# Minibinder mutations against a ferritin-like domain-containing protein

The target was a ferritin-like domain-containing protein.

Target sequence: MADQNNARSERLLKWLQDAYAMEQEAETMMKAMASRIQNYPHLAARIAQHVQETQGQAASLRQCIEALGGSVPTAKGLFASMTAALHAAGTSLMEDEVVKSVGLSFGFENTEIATYRALVIAAERAAAPDIAAVCGQILQEEIAMARWLEDHQDGLVGAFLNRDETPGAQAKR

Starting binder: SEEEKRIDRGLNEAIKRAERYIEKYKKTNKKKAKTAKMVKNILKEAKDYPVSIARAALNPMLFVLYILA

All structures and outcomes were computed, and none was measured in the laboratory.

## Helices 2 and 3 and their connecting loop

Design 1 introduced K32->M + Y66->D into the starting binder, the initial reference. Binder K32 grazed target S92, and Y66 grazed target K100. Per the model, the pair probably left target recognition intact, and it was not kept. M32 packed against target L93, while D66 made no steady contact and binder I67 lost target A89.

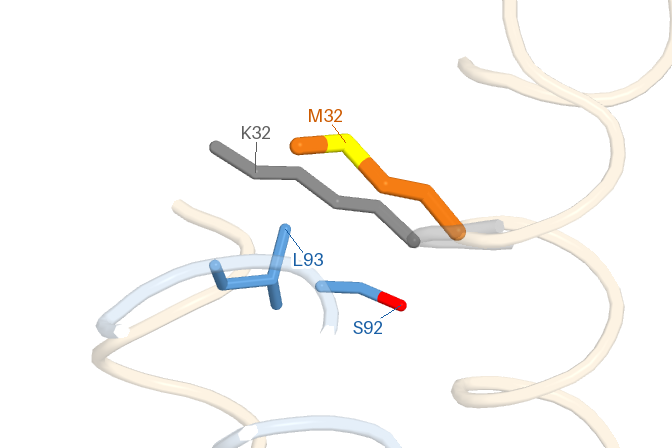
K32->M near target S92 and L93, with the old side chain gray, the new one orange and target residues blue. Only one of the repeated predictions is pictured each time, with dashes for its possible hydrogen bonds; the discussion ignores those that don't recur across predictions.

Design 2 carried K5->E + K30->P + P60->V. Of these binder residues, only P60 engaged the target, at M82 and G107. Taken together, the mutations appeared to favor predicted binding, and this design became the reference. V60 lay against target M82 and L86, while E5 and P30 stayed off the interface. Valine plausibly suited this nonpolar patch and helix 3 better than proline, although it was not tested alone.

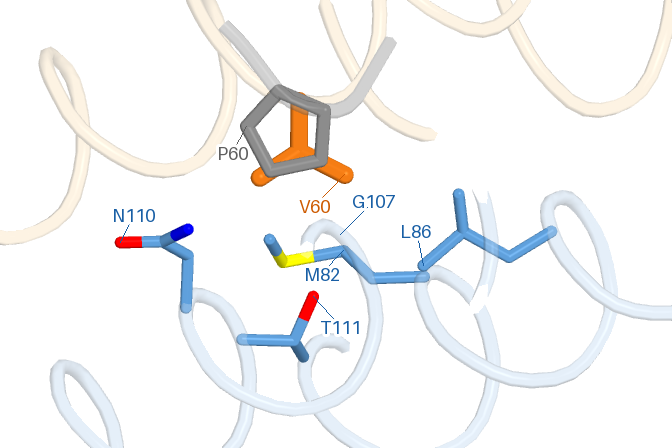
P60->V with target M82, L86, G107, N110 and T111.

Design 3 combined M38->W + F63->Y + I67->A. Binder M38 had contacted target A84 and A85, F63 target G103 and L104, and I67 target A89 and K100. The computed call was worse. W38 and Y63 kept their partners, and Y63 added a hydrogen bond to the backbone of target K100. A67 only brushed target A89 and L93, so lost nonpolar bulk may have outweighed that bond.

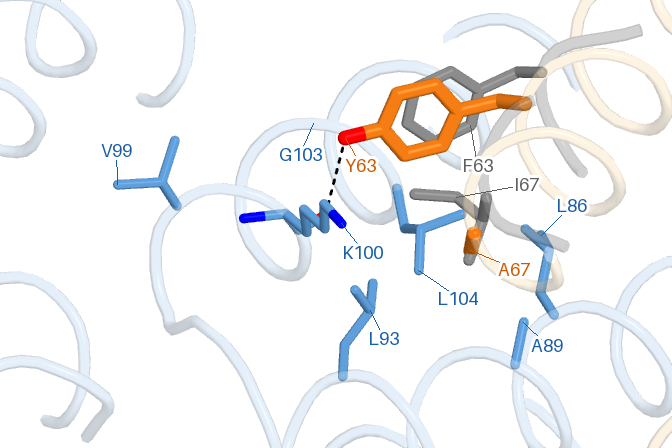
F63->Y and I67->A near target A89, L93, K100, G103 and L104.

Design 4 made I42->L + Y49->F. Binder I42 had rested on target S81 and M82, and Y49 on target W15 and L78. In our computational screen, the pair was predicted to weaken binding. Both replacements retained those contacts, and L42 added target L78. However, binder A57 and V60 lost target M82, suggesting that even conservative changes could disturb nearby packing.

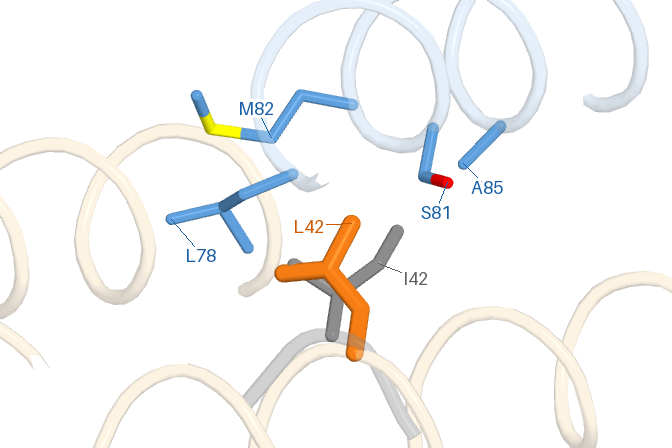
I42->L with target L78, S81, M82 and A85.

Design 5 tested Y49->F + A57->F + F63->H. Binder A57 had touched target M82, Y49 target W15 and L78, and F63 target G103 and L104. Per the model, the set probably impaired recognition. F49 traded target W15 for F79, F57 reached target L78, F79, M82 and T111, and H63 hydrogen-bonded to the backbone of target L104. These added contacts did not explain the decline.

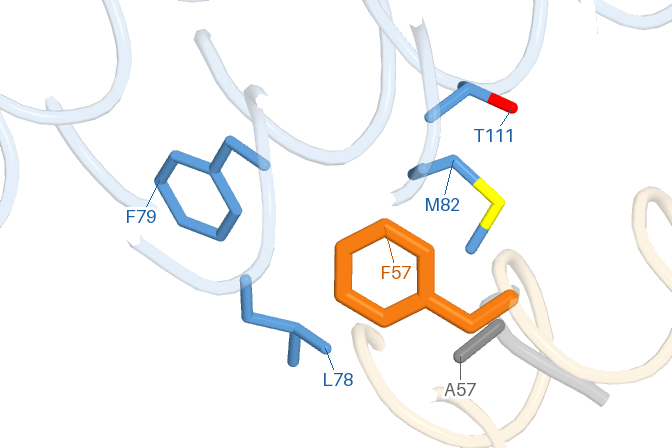
A57->F with target L78, F79, M82 and T111.

Design 6 introduced A46->S + I53->V. Binder A46 had skimmed target L78, and I53 had packed against target W15 and A118. As a pair, the mutations appeared binding-neutral in the prediction and were not kept. S46 settled against target L78 while the shorter V53 made only glancing contacts, changes that may have offset each other.

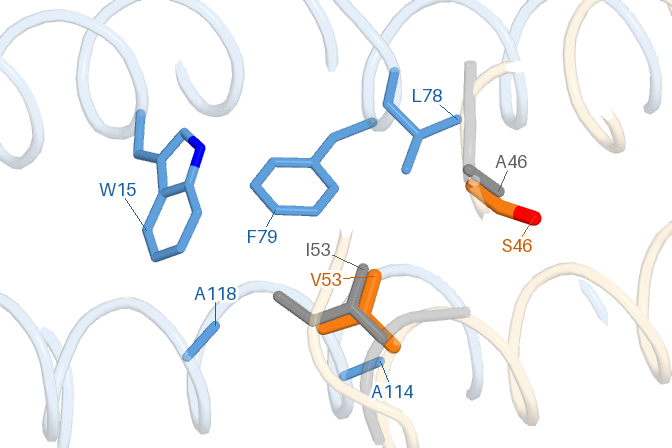
I53->V and A46->S with target W15, L78, F79, A114 and A118.

## The first half of helix 3

Design 7 carried D48->G + N59->R + V60->I. Binder D48 and N59 had no stable partners, and V60 contacted target M82 and L86. The computed call was far better, making this the reference. The binder shifted: R59 formed a salt bridge with target E25, and I60 packed against target E25, T28, M29, F79, M82 and L86. G48 made no contact, but binder Y49 and P50 gained target A75 and P73, respectively. Charge pairing beside a well-filled, largely nonpolar patch probably favored the new pose, although no mutation was isolated.

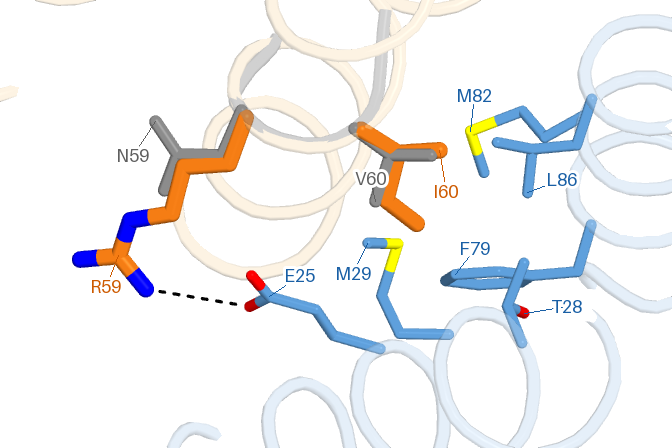
V60->I and N59->R with target E25, T28, M29, F79, M82 and L86, the old binder superimposed on the new pose.

Design 8 made R55->W + R59->Y. These binder arginines had formed salt bridges with target D18 and E25, respectively. The screen predicted much weaker binding. Neither aromatic residue held a steady contact, and binder P50 and I53 lost target P73. The acidic patch apparently favored positive partners over neutral rings.

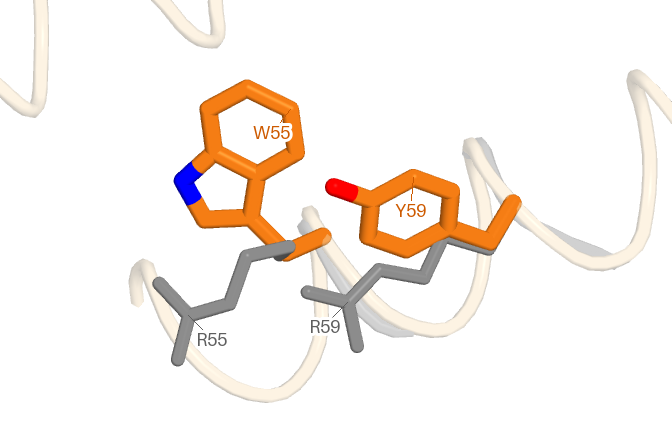
R59->Y and R55->W, the old binder superimposed on the new pose, with no target residue near enough to draw.

Design 9 combined I42->L + S52->K + I53->L. Binder I42 had contacted target S81 and M82, S52 had grazed target Q17, D18 and A21, and I53 had rested on target P73 and F79. Per the model, the set probably impaired recognition severely. The pose moved, and the binder loop lost target P73 and A75. L42 added target L78, L53 met target W15, F79 and A114, and K52 found no partner. A longer residue at 52 or a differently branched one at 53 may have fitted the reference pose poorly.

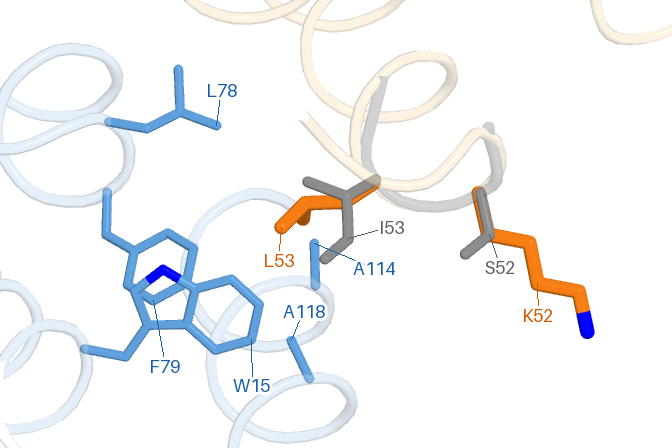
I53->L and S52->K with target W15, L78, F79, A114 and A118, the old binder superimposed on the new pose.

Design 10 tested I53->N + A57->N + M61->K. Binder I53 had contacted target P73 and F79, A57 target M82, and M61 target M82 and A85. Together, the mutations appeared to strongly disfavor predicted binding. The model could not place the binder reliably, so new contacts were unknown. Burying polar or charged groups against this nonpolar surface was probably costly.

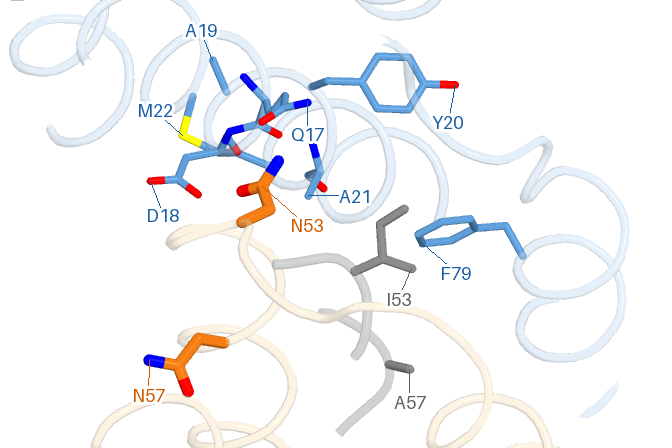
I53->N and A57->N near target D18, A21, M22 and F79, the variant superimposed on the reference pose.

## Helix 3 and its flanking helices

Design 11 introduced I7->V + M61->L. Binder I7 lay off the interface, and M61 contacted target M82 and A85. The computed call was better, and this design became the reference. V7 made no contact, and L61 retained only target M82. Elsewhere, binder E3 formed a salt bridge with target K14, and binder A56 gained target A21. The benefit may therefore have come indirectly, from a subtle adjustment in fit.

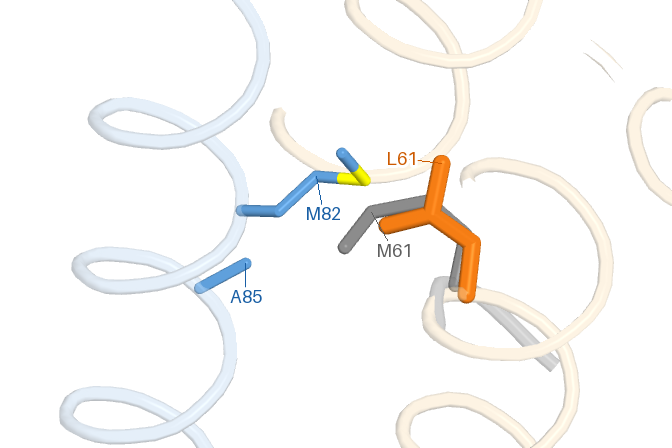
M61->L with target M82 and A85.

Design 12 carried R59->M + L61->I + I67->L. Binder R59 had paired with target E25, L61 had touched target M82, and I67 target A89 and L93. In the screen, the set was predicted to weaken binding greatly. I61 kept target M82 and L67 exchanged target L93 for M94, but M59 had no steady partner. The pose shifted, breaking the binder's loop contacts with target P73 and A75 and its bridge to target K14. Losing the charge at 59 was a plausible contributor.

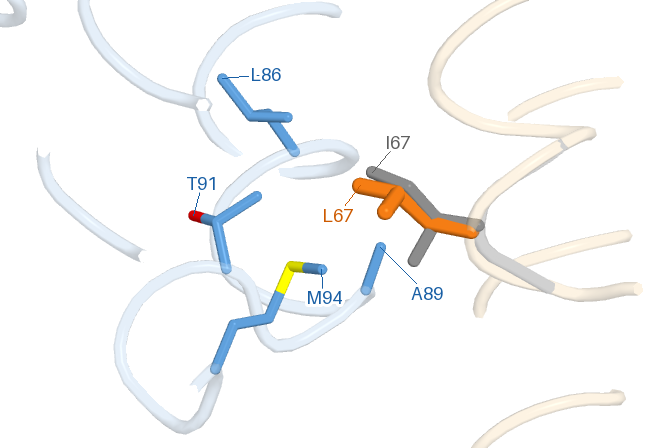
I67->L with target L86, A89, T91 and M94, the old binder superimposed on the new pose.

Design 13 made K31->Y + A56->E + A57->G. Binder K31 had brushed target A88, A56 had nestled against target A21, E25 and F79, and A57 had touched target M82. Per the model, recognition was probably much impaired. Y31 hydrogen-bonded to the backbone of target A88, but the binder moved, leaving E56 and G57 with only marginal contacts. Glutamate was probably too large for the site and repelled by target E25, while glycine may have loosened the helix.

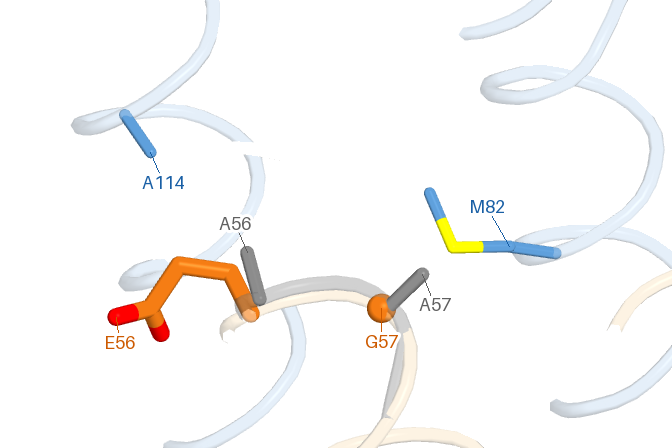
A56->E and A57->G with target M82 and A114, the old binder superimposed on the new pose.

Design 14 combined T35->I + A56->F + R59->N. Binder T35 had contacted target A88 and A89, A56 target A21, E25 and F79, and R59 target E25. As a group, the mutations appeared highly unfavorable for predicted binding. I35 lay against target A88 and L93, and F56 against target M22, E25 and F108. N59 made no stable contact, and binder I60 lost target T28. The missing salt bridge and crowding at 56 were both possible causes.

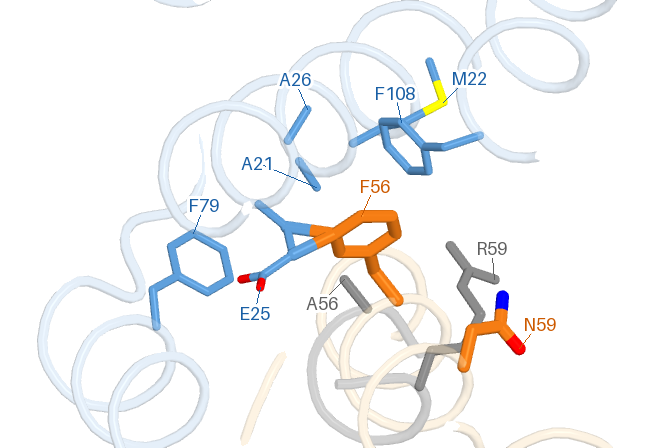
A56->F and R59->N with target A21, M22, E25, A26, F79 and F108.

Design 15 tested P50->E + R59->N + I60->P. Binder P50 had rested on target P73, R59 had paired with target E25, and I60 had filled the patch around target M29 and M82. The computed call was far worse. E50 kept target P73, but N59 only grazed target E25, and P60 lacked the contacts with target T28, F79 and L86. Restoring the starting residues at 59 and 60 probably removed both charge pairing and nonpolar bulk.

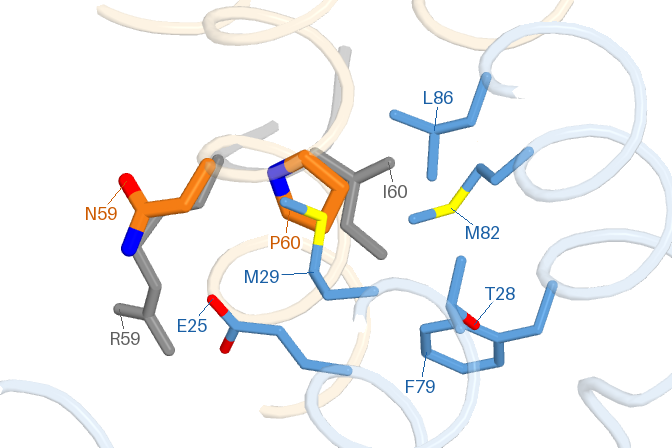
I60->P and R59->N with target E25, T28, M29, F79, M82 and L86.

## The final interface

Design 11 was the best overall, with a confidently modelled interface and much stronger predicted binding than the start. It carried K5->E + I7->V + K30->P + D48->G + N59->R + P60->I + M61->L.

Final binder: SEEEERVDRGLNEAIKRAERYIEKYKKTNPKKAKTAKMVKNILKEAKGYPVSIARAALRILLFVLYILA

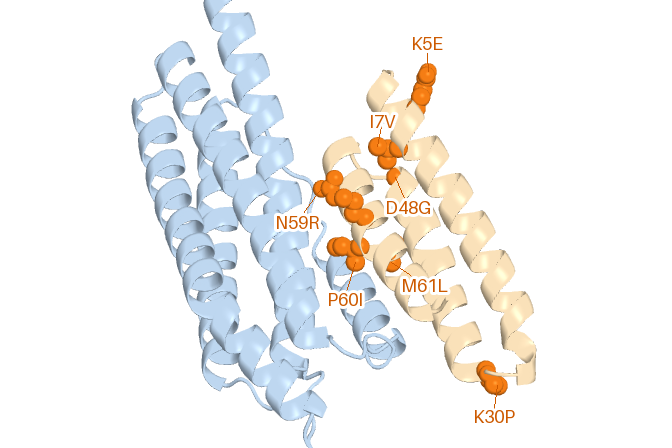
The final complex, with the target pale blue, the binder pale orange and side chains that differ from the start as orange spheres.

## What the target wants from a binder

The predictions favored a nonpolar helix face bordered by complementary charges, although mutations were always tested in groups. At the center, they favored isoleucine at binder position 60, against target M29, F79, M82 and L86. Around it, binder I42, I53, L61, F63, V64 and I67 supplied nonpolar packing, while small alanines at 56 and 57 allowed a close approach. Binder R55 and R59 paired with target D18 and E25, and binder E3 with target K14. In the loop, binder Y49 and P50 covered target A75, L78 and P73.

The predictions argued against neutral replacements for the two arginines, proline at 60, larger residues at 56 or 57, and polar groups together at 53, 57 and 61. Added contacts or hydrogen bonds were no guarantee of stronger predicted binding.